# Mutations in a nanobody against a Spirurina PDZ domain-containing protein

The target was a PDZ domain-containing protein from Spirurina.

Target sequence: MQKRLLFLSFWRPTADPAQFSYSQDPEEVQLTKGSLGVGLALDGGRGSVFGDRPIVVKRIFEGGSAARSGRVKVGDQVLAIDGIDVTGMSYLEATKTLRSRPQGPITMIIRSRLL

Starting nanobody, numbered sequentially along the chain: QVQLVESGGGSVQAGGSLRLSCAASGNTYNLDMMGWFRQGPGKEREGVASIDLDLRITYYTDSVKGRFTISQDNAKNTIYLQMNSLKPEDTAMYFCAGRVLTLIAPFEFEKTVYWGRGTQVTVSS

Predicted complex (target, then binder):
Amino acid sequence: MQKRLLFLSFWRPTADPAQFSYSQDPEEVQLTKGSLGVGLALDGGRGSVFGDRPIVVKRIFEGGSAARSGRVKVGDQVLAIDGIDVTGMSYLEATKTLRSRPQGPITMIIRSRLL
Amino acid sequence: QVQLVESGGGSVQAGGSLRLSCAASGNTYNLDMMGWFRQGPGKEREGVASIDLDLRITYYTDSVKGRFTISQDNAKNTIYLQMNSLKPEDTAMYFCAGRVLTLIAPFEFEKTVYWGRGTQVTVSS
Repeated sequence: MQKRLLFLSFWRPTADPAQFSYSQDPEEVQLTKGSLGVGLALDGGRGSVFGDRPIVVKRIFEGGSAARSGRVKVGDQVLAIDGIDVTGMSYLEATKTLRSRPQGPITMIIRSRLL
Repeated sequence: QVQLVESGGGSVQAGGSLRLSCAASGNTYNLDMMGWFRQGPGKEREGVASIDLDLRITYYTDSVKGRFTISQDNAKNTIYLQMNSLKPEDTAMYFCAGRVLTLIAPFEFEKTVYWGRGTQVTVSS
């Protein structure tokens, strides 16, 4: 039963900046989307129960394209996918954006999580 | 199926401290976020603090920053809320919440949130 979620107020927490930082300059990385996809899952976004958060790499699947590339890691913030700005998106919107890319190269703009 | 059990609530005078605990049990393998919410008299339930258990990132609402600290004990599937410098405005029923991720497609999660029953915190002036 998920009915209690309908009565919660959204809240806008902020991360504790003393815990981590991100690279100052975004970087462009290229991944490959194969028939099984890119091999990573996103999280975060606007409108979640636990508050608005950046779109981040949540999981990198072993044996997948993202894992083999070595170009992204869990915790990296995703800013754009094939030139599409995702920084204001919900989780669903960002995931649909990634899922809709054609097979072949995908360009992402990220900020690397430091420590 | 995840069960969350809060403890540590009670009554204290303003300026005092309390430590809340929330123990998770059941099918906790994909439990990836936990947090504390509160509901004061005549108010809507609001978020207080949360933690991404995998990334170890903590989040706080502005009114508790510097006074409350969320932490985890992975060996016991437990989170804590250390509440210092308590104010009468902190009086509320405090609820633990936990999020479980289930893969429903190669890159998509279904996100299910479980709630505890709550523990009362009362701060008198």

All structures and changes in binding described here were predicted by computation, not observed in experiments.

## F109L

In the binder's CDR3, Phe109 lay against target Ala41 and Arg59 and made a backbone hydrogen bond to Tyr91. With leucine there, the variant ranked higher and became the parent. Leu109 lost the hydrogen bond but kept the packing and reached target Phe61, so a smaller hydrophobic side chain may have fitted this surface more comfortably.

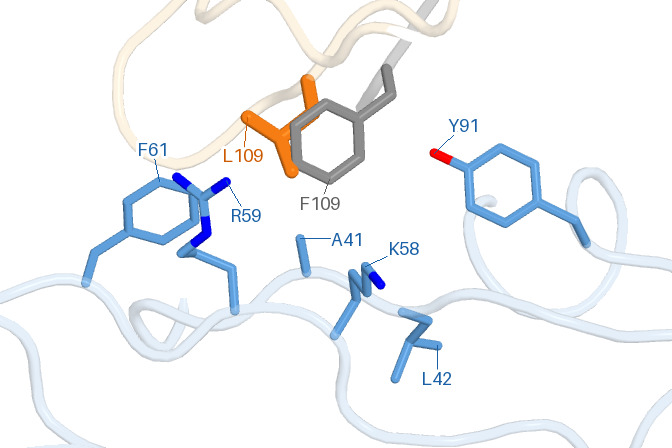
F109L, with the old side chain in gray, the new one in orange and target residues including Ala41, Arg59 and Phe61 in blue. Dashes in these pictures mark polar contacts in a single prediction; the text counts only contacts that most of the models share.

## T58R

Thr58 in CDR2 hydrogen-bonded to target Gln19. Changing it to arginine left the ranking about the same, and the parent was kept. Arg58 rested against Gln19 and made a backbone hydrogen bond to it, apparently an even trade.

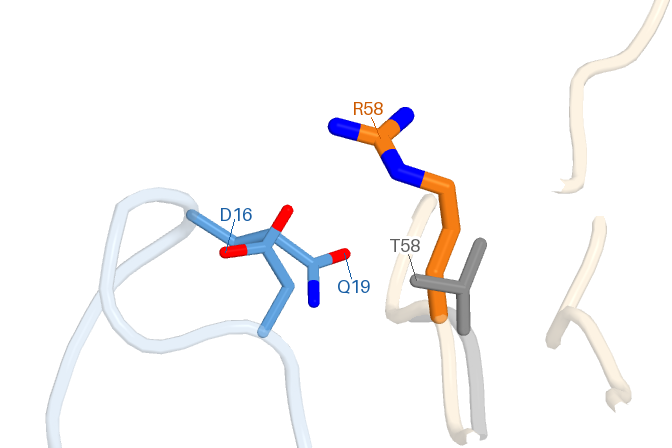
T58R beside target Asp16 and Gln19.

## G35S and Y59I

Gly35 in CDR1 only grazed target Phe50, while Tyr59 in CDR2 lay against target Pro13, Ala15 and Arg53. The double mutant scored below the parent. Ser35 made little contact, Ile59 met target Trp11, Pro13 and Phe50, and the binder shifted, losing its packing against target Arg113. Either mutation could have caused the move.

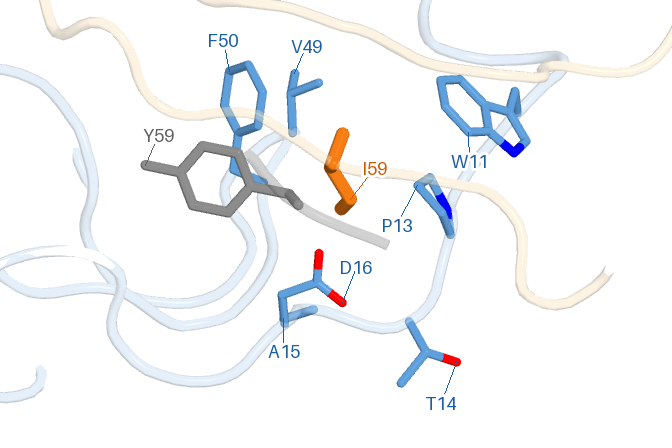
Y59I among target Trp11, Pro13 and Phe50.

## R99Y

The binder's Arg99, in CDR3, formed a salt bridge with target Asp43 and leaned on Phe50, close to the positive Arg53 and Lys58. The tyrosine variant was predicted to bind far worse. Tyr99 touched target Val49 and Phe50 in an altered pose, suggesting that the salt bridge was worth more than relief from the nearby like charges.

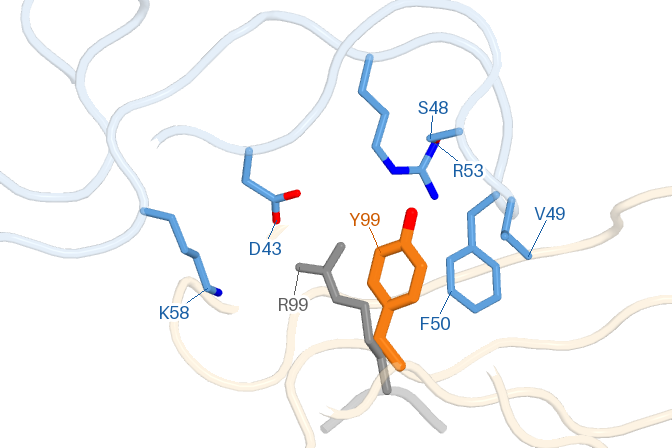
R99Y with target Asp43, Val49 and Phe50.

## S50P

Ser50 in CDR2 sat against target Trp11 and Phe50 and hydrogen-bonded to the Phe50 backbone. Proline here ranked far lower. It touched the same residues, but the binder moved and its framework Phe37 came away from target Val49 and Phe50. Proline's rigid ring and lack of a hydrogen-bond donor probably unsettled this patch.

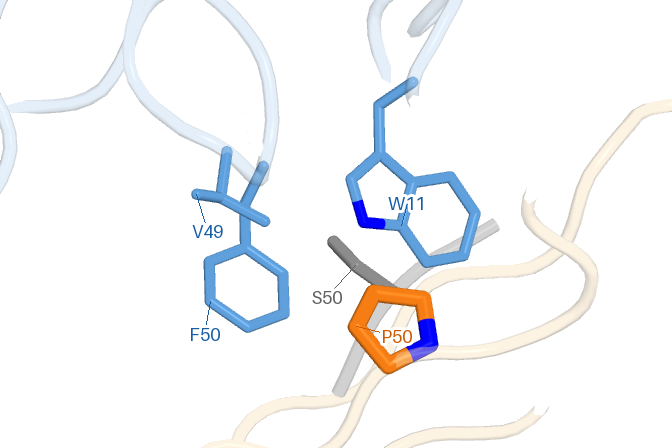
S50P next to target Trp11, Val49 and Phe50.

## D52G and D54N

Asp52 and Asp54 in CDR2 both formed salt bridges with target Lys58. Replacing them with glycine and asparagine put the variant far below the parent. No reliable pose emerged. The lost charge pairing was a plausible cause, although glycine may also have loosened the loop.

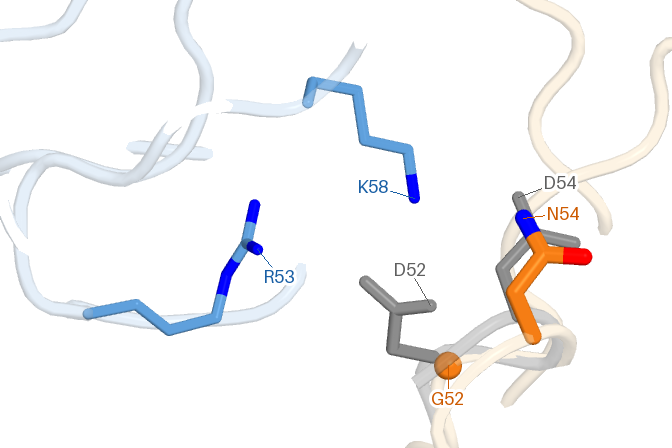
D52G and D54N laid onto the parent's pose, near target Arg53 and Lys58.

## R99W and F107Y

In CDR3, Arg99 paired with target Asp43, and Phe107 covered target Leu36, Gly39, Phe61 and Gly64. The variant with tryptophan and tyrosine ranked far lower. It could not be placed on the target with confidence. Tryptophan cannot form the Asp43 salt bridge, which may have mattered, but the mutations' effects could not be separated.

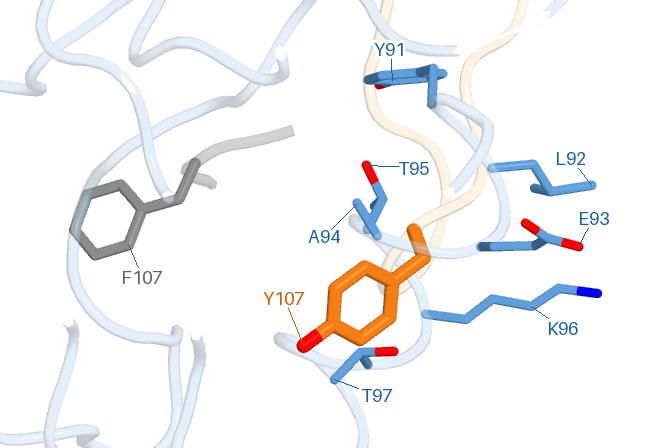
F107Y laid onto the parent's pose, with target residues Tyr91 to Thr97.

## R56L

Arg56 in CDR2 made only glancing contact with target Gln19 and Phe20. Leucine scored about level with the parent and was not kept. A backbone hydrogen bond to Gln19 appeared, perhaps offsetting contacts lost elsewhere with target Arg113 and Thr14.

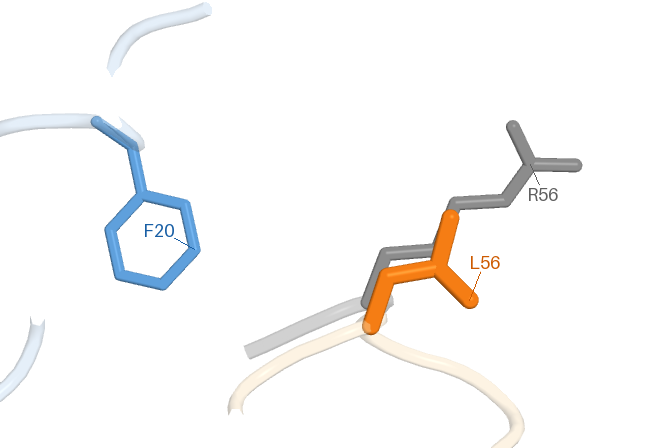
R56L near target Phe20.

## T58R and K111M

Binder Thr58 hydrogen-bonded to target Gln19, while Lys111 in CDR3 formed a salt bridge with target Asp43 and lay against Tyr91. This pair of mutations was predicted to bind better, and both were carried forward. Arg58 met Gln19 as it had before, and Met111 packed against Asp43 and Tyr91 without a salt bridge. Since T58R alone had changed little, the gain probably came from K111M, alone or in combination. Methionine may have offered similar packing without the cost of partly burying a charge.

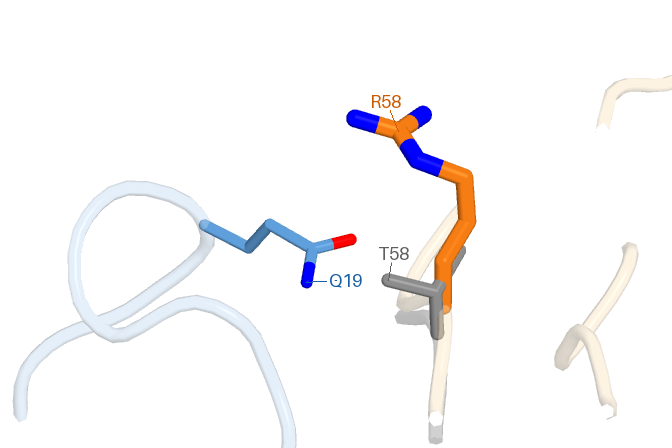
T58R beside target Gln19.

## R58H and F107T

Binder Arg58 contacted target Gln19, and binder Phe107 lay over the target's Leu36 to Gly39 loop, Phe61 and Gly64. With histidine and threonine in their places, the design ranked lower. His58 added a backbone hydrogen bond with target Asp16. Thr107 touched target Gly39, Leu40 and Phe61 but no longer Leu36 or Gly37. It may have given up the ring's packing with too little in return, though neither mutation was tested alone.

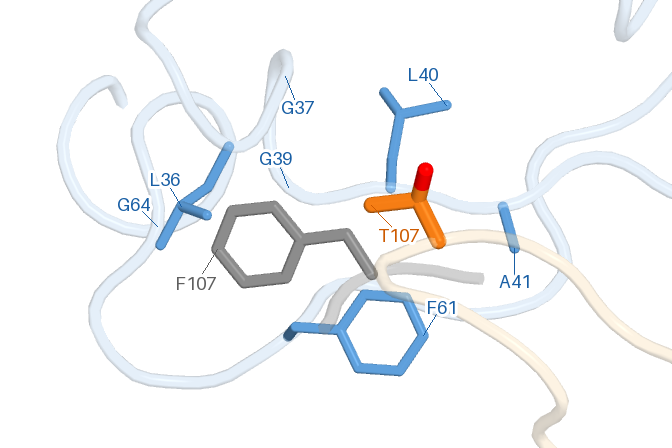
F107T with target Leu36, Gly39, Leu40 and Phe61.

## R58Q and L109K

Binder Arg58 rested on target Gln19, and binder Leu109 on target Ala41, Arg59 and Phe61. The variant carrying glutamine and lysine scored far below the parent. In a changed pose, Gln58 only brushed target Ala15, and Lys109 lay against target Tyr91. A positive charge was probably unwelcome on the largely nonpolar patch beside Arg59, although R58Q may have contributed.

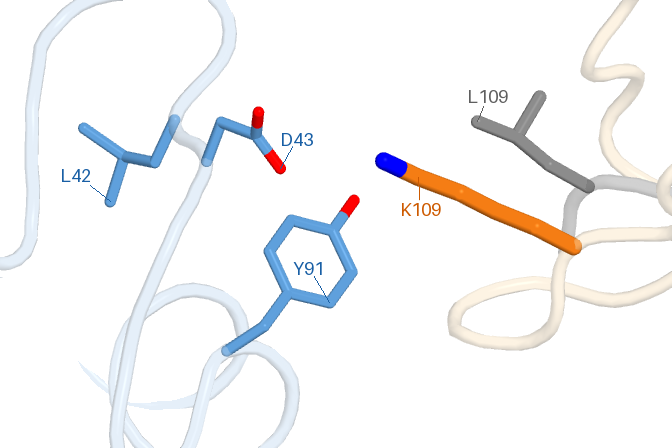
L109K, with the parent laid onto the new pose, near target Leu42, Asp43 and Tyr91.

## D52E and G98V

Binder Asp52 paired with target Lys58, while Gly98 in CDR3 scarcely reached target Phe50. Glutamate and valine made no real difference to the ranking, so the parent stayed. Glu52 formed a salt bridge with target Arg53 instead, and Val98 remained marginal. One basic partner seemingly substituted for another.

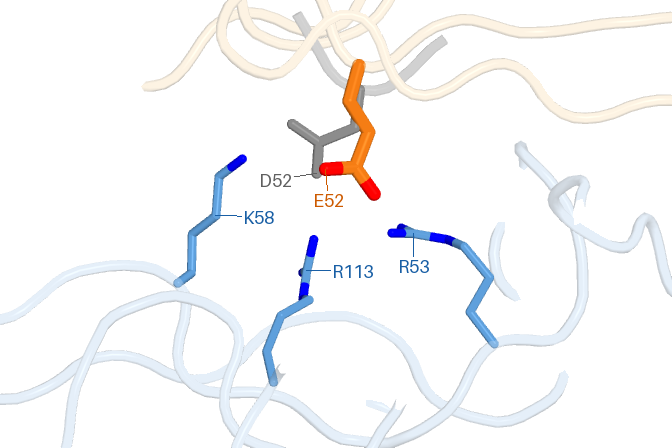
D52E with target Arg53, Lys58 and Arg113.

## R58N and R99E

The binder's Arg58 touched target Gln19, and its Arg99 bridged to target Asp43. Predicted binding was worse with asparagine and glutamate. Asn58 held on to Gln19 and added a backbone hydrogen bond with target Asp16. Glu99 still lay on target Phe50 but put a negative charge beside Asp43. That repulsion seemed the likelier cause, as the other variants lacking this arginine had also ranked lower.

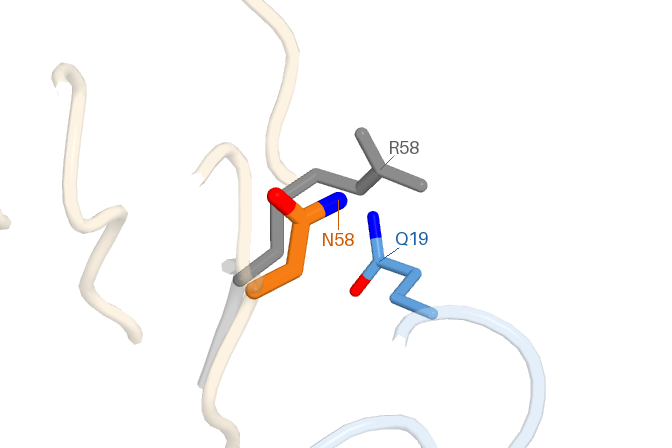
R58N beside target Gln19.

## S50K and V113I

Binder Ser50 hydrogen-bonded to the backbone of target Phe50, and Val113 in CDR3 touched target Val49. Lysine and isoleucine together ranked far lower. There was no dependable pose to explain why. A long, charged lysine may not have fitted the serine's space, but V113I could not be ruled out.

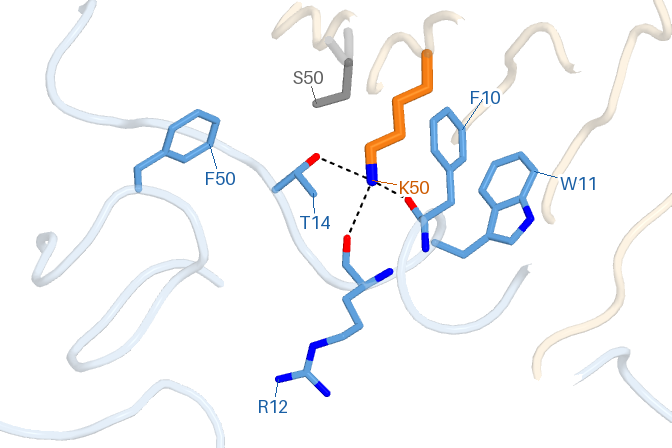
S50K near target Trp11, Arg12 and Phe50.

## F107D

The ring of binder Phe107 lay across target Leu36, Gly37, Gly39, Phe61 and Gly64. The aspartate variant scored above the parent and replaced it. Asp107 hydrogen-bonded to the backbone of target Val38, Gly39 and Leu40 and also touched Gly37 and Leu98. Neighbouring binder Pro106 gained a backbone hydrogen bond to the target's Arg99.

PDZ domains typically cradle a peptide's terminal carboxylate in a loop of backbone amides, and the aspartate may have mimicked that group. This would explain why it could replace the ring, whereas threonine had formed no such bonds.

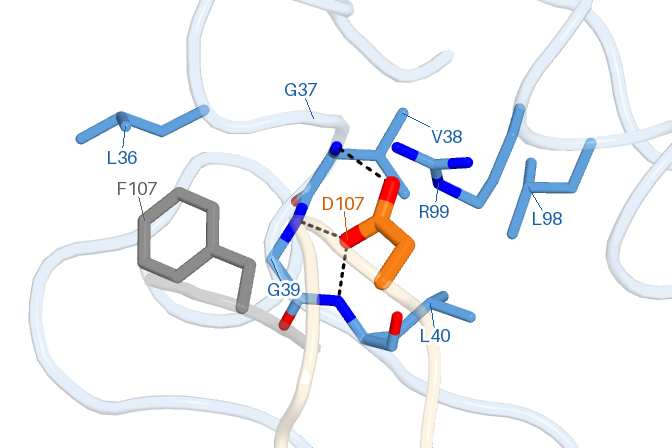
F107D, with the previous parent laid onto the new pose, beside target Leu36 to Leu40, Leu98 and Arg99.

## D32E and A97F

Asp32 in CDR1 formed a salt bridge with target Lys58 near Asp43, and Ala97 in CDR3 touched target Phe50. Enlarging both gave a variant predicted to bind far worse. Glu32 and Phe97 kept the same partners, but binder Phe37 lost target Val49 and Phe50, and binder Met33 lost target Arg53. The new ring may have crowded the Phe50 patch, though its effect was not isolated.

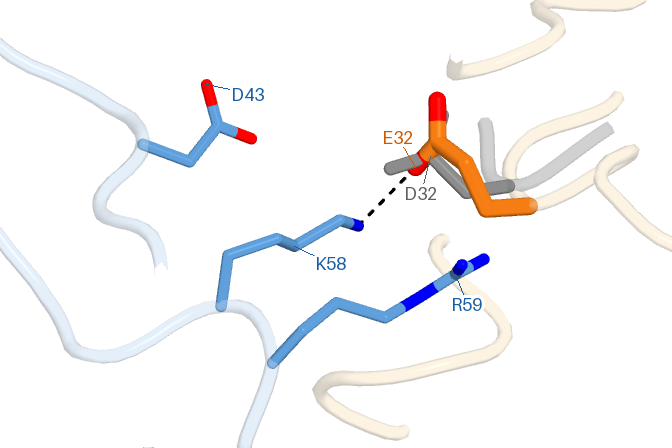
D32E with target Asp43, Lys58 and Arg59.

## P106G

Pro106 in CDR3 sat against target Leu36 and made a backbone hydrogen bond to the target's Arg99. Glycine dropped the design far below the parent. Gly106 hardly reached either residue, and binder Asp107 lost its hydrogen bond to target Leu40. Proline's rigidity had probably helped hold the aspartate in place.

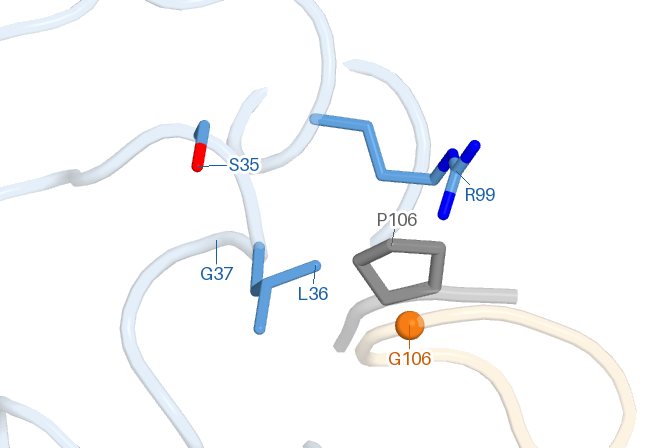
P106G near target Leu36, Gly37 and Arg99.

## The resulting design

The best design carried F109L, T58R, K111M and F107D. It ranked far higher than the starting nanobody, and its interface was predicted with confidence.

Final sequence: QVQLVESGGGSVQAGGSLRLSCAASGNTYNLDMMGWFRQGPGKEREGVASIDLDLRIRYYTDSVKGRFTISQDNAKNTIYLQMNSLKPEDTAMYFCAGRVLTLIAPDELEMTVYWGRGTQVTVSS

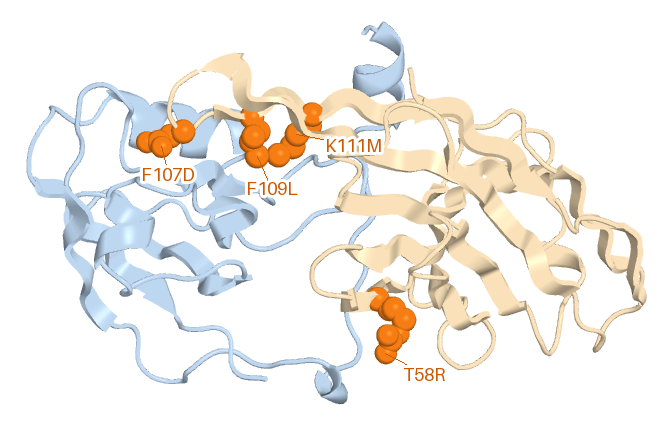
The final complex, with the target in pale blue, the binder in pale orange and the side chains that differ from the start as orange spheres.

## What this target wants from a binder

In CDR3, the predictions favored aspartate at 107 to engage the backbone of target Val38 to Leu40, with proline at 106 beside it. They also favored nonpolar side chains nearby: leucine at 109 against target Ala41 and, probably, methionine at 111 against target Tyr91.

Elsewhere, the better-ranked binders kept arginine at 99 opposite target Asp43, acids at 32, 52 and 54 near target Lys58, and tyrosine at 59 against target Pro13. Around target Phe50 they kept small residues, Ser50 and Ala97, alongside framework Phe37. Binder positions 56 and 58 tolerated the single mutations tried.

The predictions argued against replacing the binder's Arg99 or putting proline at 50 or glycine at 106. Less directly, since the evidence came from paired mutations, they also disfavored bulk at 50 or 97, lysine at 109, and removal of the acids at both 52 and 54.